# Designing a minibinder for a cro/C1-type helix-turn-helix protein

The target is an HTH cro/C1-type domain-containing protein from Chloroflexia, and the sequence used here may represent just one domain of it. Helix-turn-helix domains of this family typically bind DNA.

Target sequence: MTYLRIKELAEEQGLNITTFARKAELSYTTAHNLWHDRTDQLNRRTLDRAATALGVTVSDLFGGKPGVPQESDQGSDEGYTKRSGV

The site is a patch of helices and connecting loops that offers positive charge, aromatic rings, hydroxyl groups and exposed backbone. We approach it with a 94-residue minibinder.

Starting binder: SNLEKAAVAGLSPAAQALARRIIAVIRENMEGEPDENNPEDVYDYVDEAGKKVALAVRDADRALLEEIAEKTGSQILQDVVWQAIEYWERLRKQ

Predicted structure:
């Protein structure tokens, strides 16, 4: 569950979409899409500009909470029972 | 007219009508076009045009504005409409 932290990081610095766009040297369309996490396709130049503007690394732009694995409370461990993974 | 043709190509009829209204608002309220070699001029133009458009089309359907912003062939219109939507959101949350 990957998401962009652009809005969060920018707001910590008192930026809004408009001032973020100018600081990152991005069009308002691109900044809007980053701010609202509206695009699945991000180019490297865009990510570099956003990270630079926010004073972070590109990896810091991304957040994610791994889903909590459903723990088995049955007391059994089926382990590797199928060959479909090979 | 060339700006108008590029801006409306591929839009639904309702979105074309709204886009023409927006272009008219820009023509009436903005002087010339921004200097694309000067990024600050582009940002200032889009900010001013976006505010004027947001006020002029407060009655418009949000879905049509989003259609225009997503599909228009004009990069400046695309930026202006996204800024208008941003100001619109502020006005609606008051």
């Amino acid at each position: 569950m990957t998401y962009l932290r652009i809005k969060e990081l920018a707001e910590e610095q008192g930026l809004n979409i408009t001032t973020f766009a100018r600081k990152a040297e991005l069009s308002y369309t691109t900044a809007h899409n980053l701010w609202h996490d509206r695009t699945d396709q991000l180019n490297r130049r865009t990510l570099d500009r956003a990270a630079t503007a926010l004073g972070v690394t590109v990896s810091d732009l991304f957040g994610g909470k791994p889903g909590v694995p459903q723990e088995s409370d049955q007391g059994s461990d089926e382990g590797y029972t199928k060959r479909s993974g090979v | 007219s060339n700006l108008e043709k590029a801006a409306v190509a591929g839009l639904s009829p309702a979105a074309q009508a709204l886009a023409r209204r927006i272009i008219a608002v820009i023509r009436e309220n903005m002087e010339g076009e921004p200097d694309e070699n000067n990024p600050e001029d582009v940002y200032d133009y889009v900010d001013e045009a976006g505010k004027k458009v947001a006020l002029a089309v407060r009655d418009a359907d949000r879905a049509l504005l989003e259609e225009i912003a997503e599909k228009t062939g004009s990069q400046i219109l695309q930026d202006v409409v996204w800024q208008a939507i941003e100001y619109w959101e502020r006005l609606r949350k008051q």

Every structure and every effect on binding described here comes from computation, and none has been measured.

In the starting model, the binder's third helix faces the target's A21, R22, L26 and Y28. Its fifth helix meets the target's T18, Y28, T29 and H32, and its fourth reaches R38 in a target loop. Each mutant is made from the best design so far, called the template, and compared with it. All changes are in the binder.

## D44N

D44N, when placed in the template, is predicted to leave binding about where it was. D44, in the binder's third helix, forms a salt bridge with the target's R22. Asparagine has nearly the same shape without the charge, and it holds the arginine through a hydrogen bond instead. The binder's E40 and D47 also pair with R22, which may make one charge dispensable here. The template keeps D44.

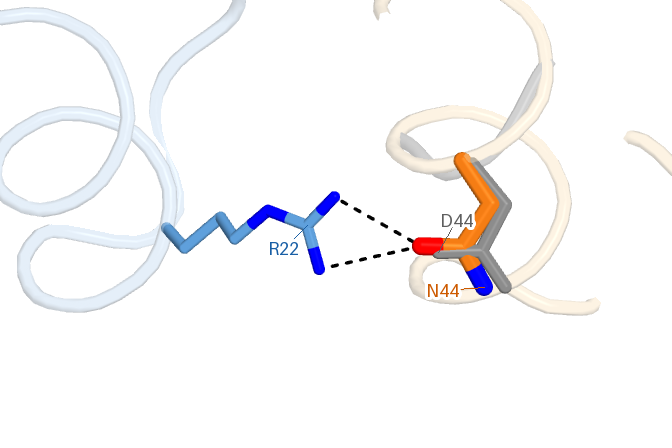
D44N beside target R22, with the old binder laid onto the new pose; in the close-ups, the old side chain is gray, the new one orange and the target's residues blue. In every panel, a dashed line is a polar contact in that particular model; the text counts only contacts that most of the models share.

## Y43F and D79N

The Y43F/D79N mutant looks like a large step backward in predicted binding. In the template, Y43 of the third helix lies against the target's A21, R22, L26 and Y28, and hydrogen-bonds to the backbone of A21 and L26. D79, in the fifth helix, rests against target Y28 and hydrogen-bonds to both the backbone and the side chain of T29.

Phenylalanine removes the hydroxyl at one position, and asparagine removes the charge at the other. The mutant has no reliable modelled placement on the target, and we cannot divide the blame between the two changes. Neither is kept.

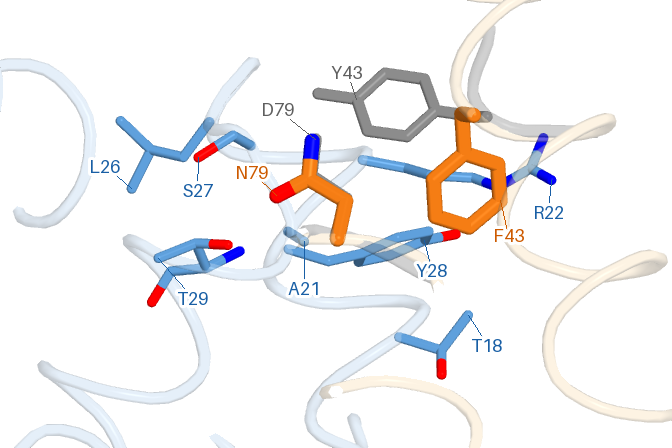
Y43F and D79N, laid onto the template's pose, with target residues including A21, R22, L26, Y28 and T29.

## D79Y and R90E

For D79Y with R90E, the prediction is worse binding. Tyrosine puts a bulky ring where the small aspartate bonds to target T29. R90, farther along the fifth helix, only grazes the target's N16, and glutamate reverses its charge. The complex becomes too uncertain to read new contacts from it. Position 79 has more to lose, but this pair alone cannot establish the cause, and the template stays as it is.

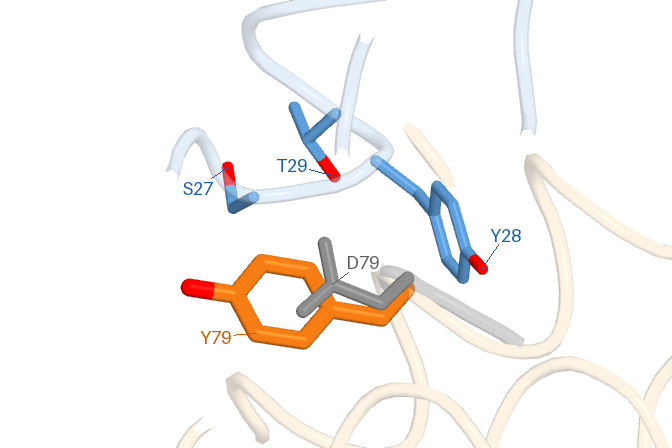
D79Y, laid onto the template's pose, near target S27, Y28 and T29.

## E86L

Computed binding after E86L is worse than that of the template. E86, in the binder's fifth helix, makes only glancing contact with target I17. Leucine is a chemically reasonable neighbor for isoleucine, yet the mutant finds no dependable binding position. So faint an original contact does not explain the loss, and E86 stays.

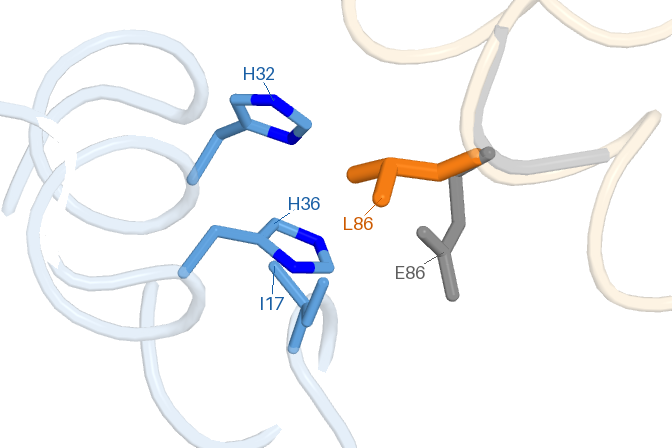
E86L, laid onto the template's pose, with target I17, H32 and H36.

## E86I

Relative to the template, E86I is predicted to strongly disfavor complex formation. Again a hydrocarbon replaces the acid near target I17, and again no trustworthy arrangement emerges. Isoleucine branches close to the backbone and suits a helix less well than leucine, which might add to the cost. The two results together suggest that the carboxylate matters more than its sparse contacts imply, so it is retained.

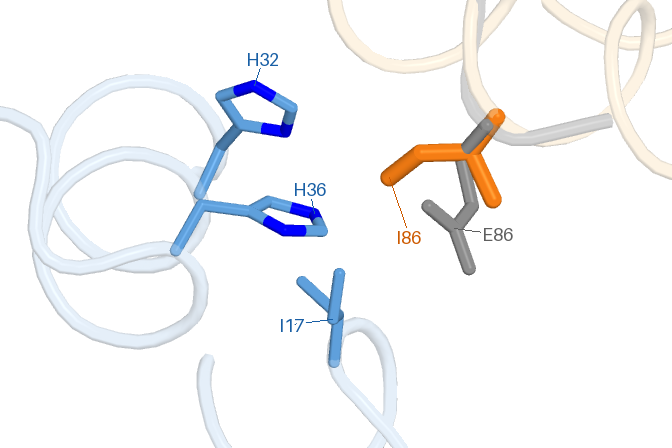
E86I, laid onto the template's pose, with target I17, H32 and H36.

## E40W and E86K

Next come E40W and E86K, and the computed verdict is a large loss. E40, in the third helix, forms a salt bridge with target R22, which tryptophan cannot reproduce. Lysine reverses the charge at binder position 86. The pair removes two acids opposite a site bearing arginines and histidines, a plausible reason why the mutant cannot be placed with confidence. Their separate effects are unknown, and both are dropped.

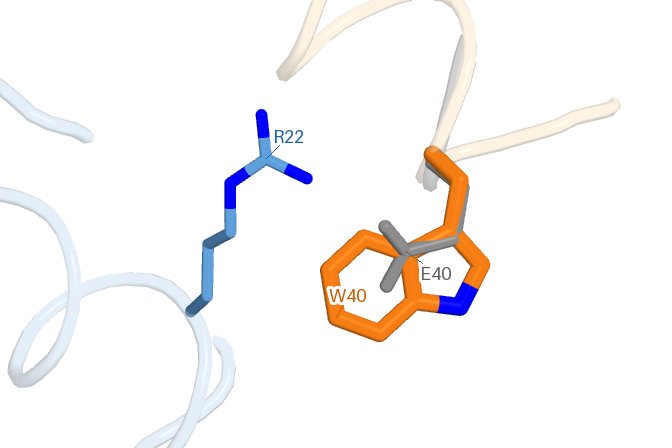
E40W, laid onto the template's pose, beside target R22.

## D79E

D79E, introduced into the template, shifts predicted binding sharply for the worse. Glutamate keeps the charge and adds just one methylene group, yet the modelled complex becomes unreliable. The template's D79 bonds to both the backbone and the hydroxyl of target T29, and such paired bonds demand precise distances. Charge alone is evidently not enough, and D79 remains.

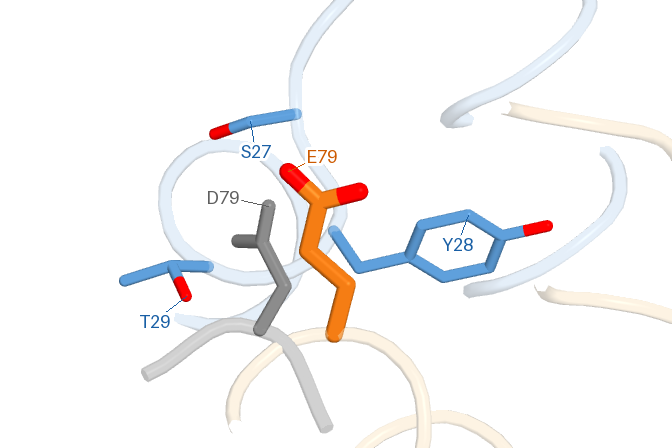
D79E with target S27, Y28 and T29.

## D79A

The D79A mutant looks like a major setback in the predictions. Alanine is small and favors helices, so crowding is an unlikely explanation. It has no side-chain atoms that can hydrogen-bond to target T29, and it offers less surface to Y28. No convincing complex results, which suggests that the aspartate actively anchors the binder. The change is discarded.

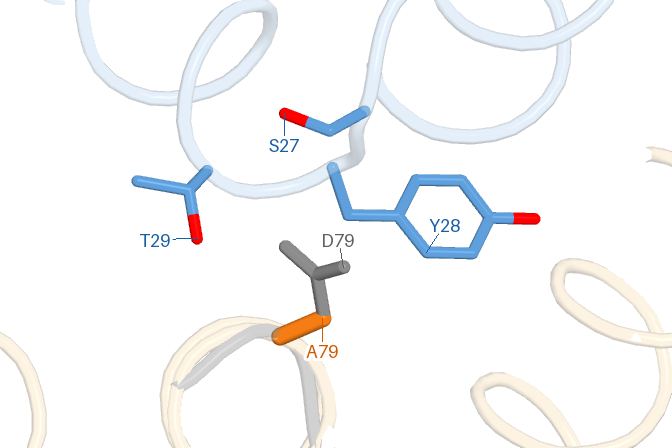
D79A, laid onto the template's pose, with target S27, Y28 and T29.

## D79Y

For D79Y on its own, the computed call is worse. The binder's position on the target is again uncertain, presumably because tyrosine cannot recreate the short-range bonds to T29. This change is therefore enough to produce a loss without R90E. Longer, smaller and aromatic replacements have each fallen short of aspartate, which stays in the template.

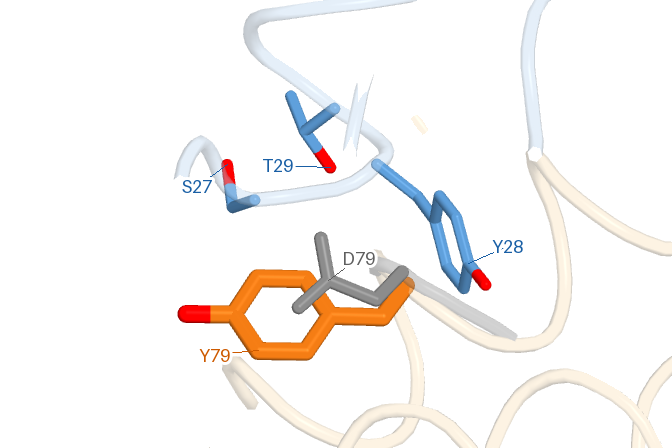
D79Y alone, laid onto the template's pose, with target S27, Y28 and T29.

## D44Y and V46K

Predicted binding after D44Y and V46K is far worse than the template's. Both positions are in the third helix, where D44 pairs with target R22 and V46 sits against target Y28. Tyrosine trades a salt bridge for bulk, while lysine brings a long, charged chain into a compact nonpolar contact. Either could account for the lack of a credible complex, and neither is carried forward.

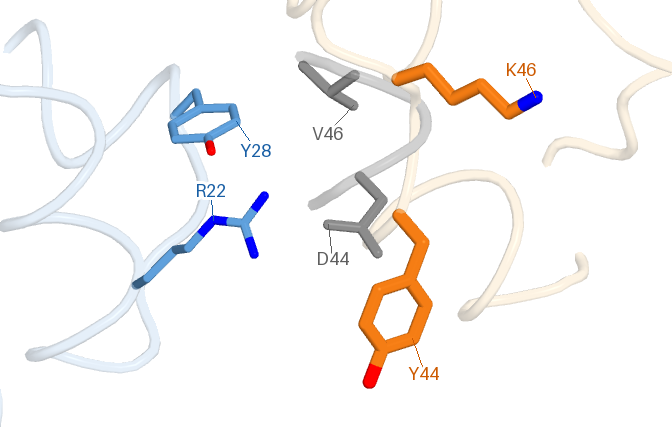
D44Y and V46K, laid onto the template's pose, with target R22 and Y28.

## E70T and R90E

Compared with the template, E70T with R90E seems in the model to strongly favor complex formation. E70, in the fourth helix, gives up its salt bridge to target R38, and R90 gives up its marginal contact with target N16. Neither new residue touches the target consistently.

Instead, the whole binder shifts. Along the fifth helix, W82 now lies against target Y28, Q83 hydrogen-bonds to Y28, and E86 hydrogen-bonds to target H36. In the third helix, Y43 and D47 lose their contacts with Y28, and D47 also lets go of R22.

Releasing the R38 bridge may let the fifth helix seat better, or the added negative charge at position 90 may help. Neither change is tested alone, so the credit belongs to the pair. Both enter the template.

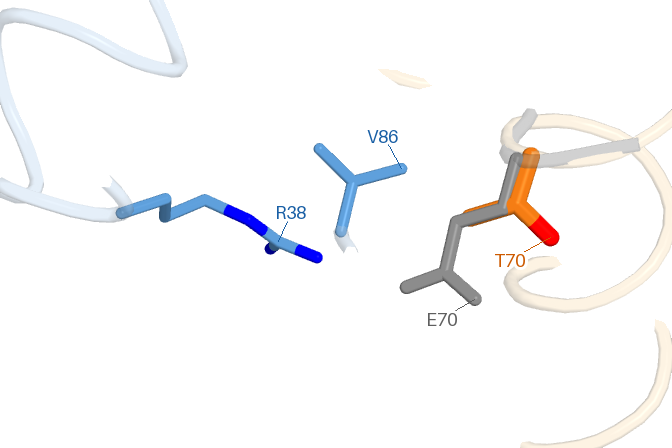
E70T with the target's R38 and V86.

## D44N with T70 and E90 in place

We return to D44N, and this time the predicted verdict is a loss. As before, the salt bridge to target R22 becomes a hydrogen bond. Now, however, the binder's W82 loses its packing with target Y28 and Q83 its hydrogen bond to it, while Y43 regains contact with that ring.

With D47 no longer paired to R22 in this template, the charge on D44 may matter more. A change that is neutral in one background need not be neutral in another. D44 is kept.

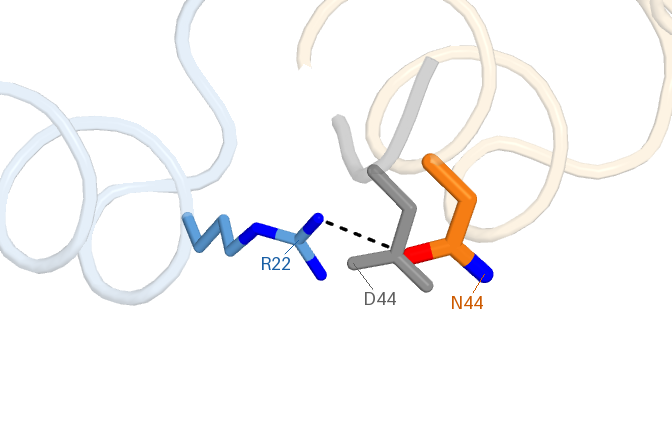
D44N beside target R22.

## Q83Y

Placing Q83Y in the template shifts predicted binding favorably. Q83, in the fifth helix, both touches target Y28 and hydrogen-bonds to it. Tyrosine gives up the bond but keeps the packing, and its broad ring is plausibly a better partner for another aromatic. Elsewhere, the binder's D47 recovers its salt bridge with target R22, and the backbone of D79 gains a hydrogen bond to target T29. Y83 joins the template.

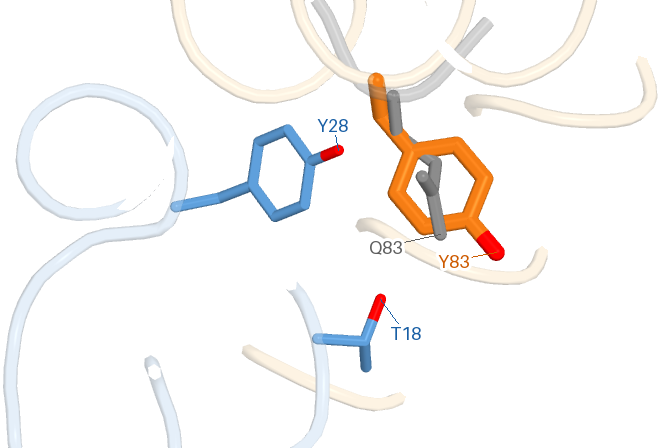
Q83Y with target T18 and Y28.

## D79Y and E86T

By prediction, the D79Y/E86T mutant looks like a long step backward. In the current template, E86 lies against the target's I17 and H32 and hydrogen-bonds to both H32 and H36. Threonine lacks the carboxylate and is probably too short to bridge the histidines, while D79Y again disturbs the contact with target T29. The mutant has no well-defined placement. D79Y already carries a predicted cost alone, so the share due to E86T is unclear. Neither is adopted.

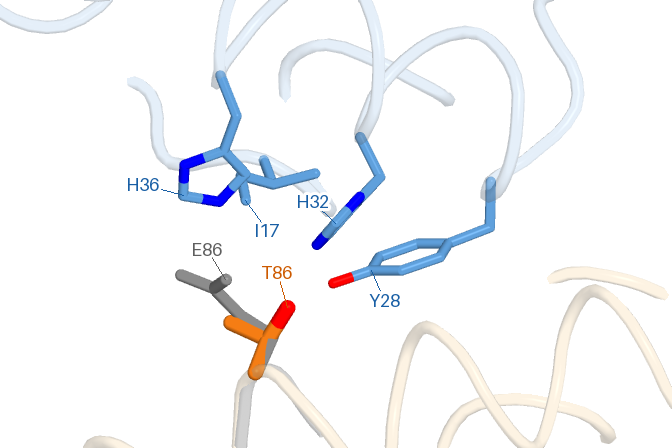
E86T, laid onto the template's pose, with target I17, Y28, H32 and H36.

## E40W and Y43M

The predicted call on E40W with Y43M is worse. Tryptophan replaces the salt bridge to target R22 with only a light touch. Methionine still packs against the target's A21 and R22, but it loses the contact with L26 and the hydrogen bonds to the backbone of A21 and L26. Nonpolar surface seems a poor substitute for these polar contacts, although the two effects cannot be separated. The template keeps E40 and Y43.

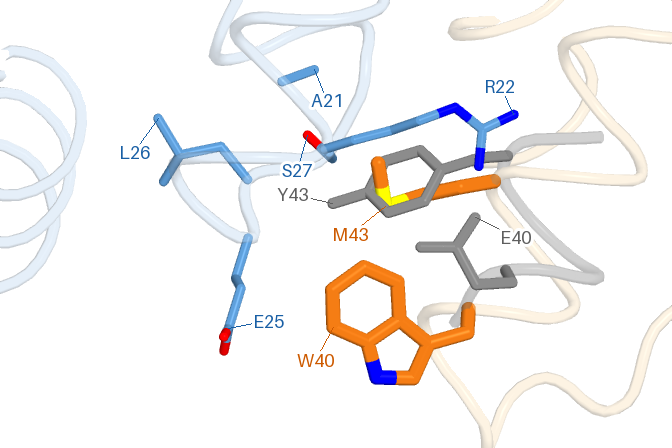
Y43M and E40W with target A21, R22, E25, L26 and S27.

## D47L

Modelled binding after D47L is on par with that of the template. This third-helix position loses its salt bridge to target R22, and the leucine settles against target T18 instead. The new packing may offset the lost charge pair, especially with E40 and D44 still available to the arginine. With no predicted advantage, the change is not taken up.

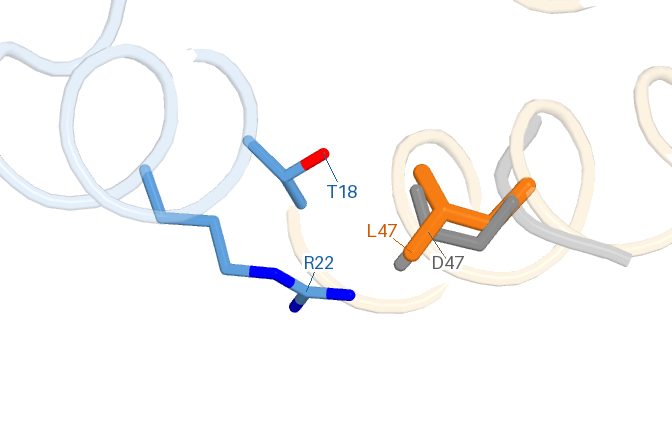
D47L with target T18 and R22.

## E86L with T70, Y83 and E90 in place

Relative to this template, E86L is expected to heavily disfavor complex formation. Here the contacts offer a reason: leucine cannot make the hydrogen bonds that E86 forms with the target's H32 and H36. Whatever packing it might offer I17, the mutant does not settle into a reliable complex. The glutamate stays.

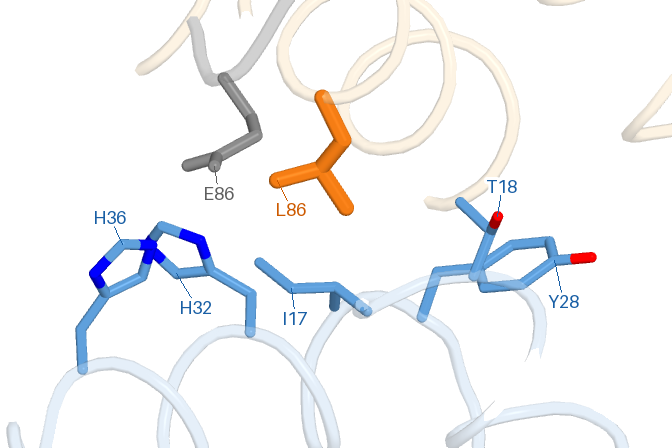
E86L with target I17, T18, Y28, H32 and H36.

## E86D

For E86D, the computed verdict is a gain. Aspartate keeps the hydrogen bonds to the target's H32 and H36 and the packing against I17. It no longer packs against H32, but it now touches target Y28 and hydrogen-bonds to it. The shorter acid appears to position its carboxylate where all three polar side chains can reach it. This fits the other mutants at position 86, all of which lack a carboxylate and are predicted to bind worse. D86 is kept.

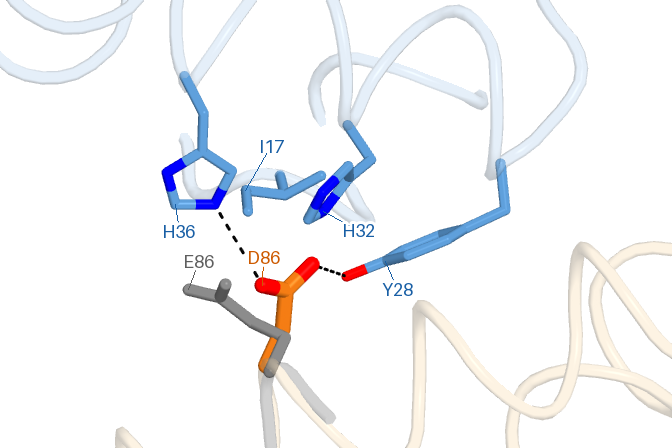
E86D with target I17, Y28, H32 and H36.

## The resulting design

The best design carries E70T, Q83Y, E86D and R90E. Its predicted binding is far better than that of the starting binder, and its interface is modelled with confidence.

Final binder: SNLEKAAVAGLSPAAQALARRIIAVIRENMEGEPDENNPEDVYDYVDEAGKKVALAVRDADRALLEEIATKTGSQILQDVVWYAIDYWEELRKQ

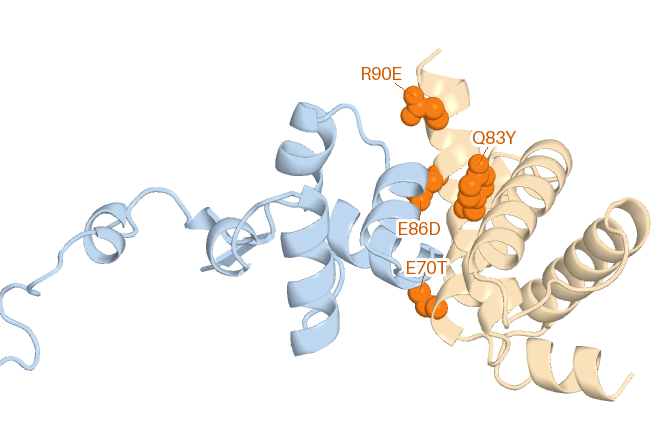
The whole final complex, with the target pale blue, the binder pale orange and the side chains that differ from the start as orange spheres.

## What this target wants from a binder

The predictions favor two short acids on the binder's fifth helix: D79, bonded to target T29, and D86, bonded to the target's Y28, H32 and H36. Between them, the aromatic W82 and Y83 pack against Y28, with W82 also covering the target's T29, H32 and R38. Binder Q78 adds packing against T29.

On the third helix, the predictions favor acids facing target R22, Y43 bonded to the target backbone at A21 and L26, and the compact V46 against target Y28. The evidence for E40, Y43 and V46 comes from their contacts and from paired changes, so it is less direct. Position 47 accepts aspartate or leucine. At the edge of the interface, T70 and E90 are favored together, even at the price of the salt bridge to target R38.

The predictions argue against replacing D79, even with glutamate, against putting a hydrophobic side chain at position 86, and against neutralizing D44 once T70 and E90 are present. Overall, they favor precisely placed carboxylates around an aromatic contact with the target's Y28.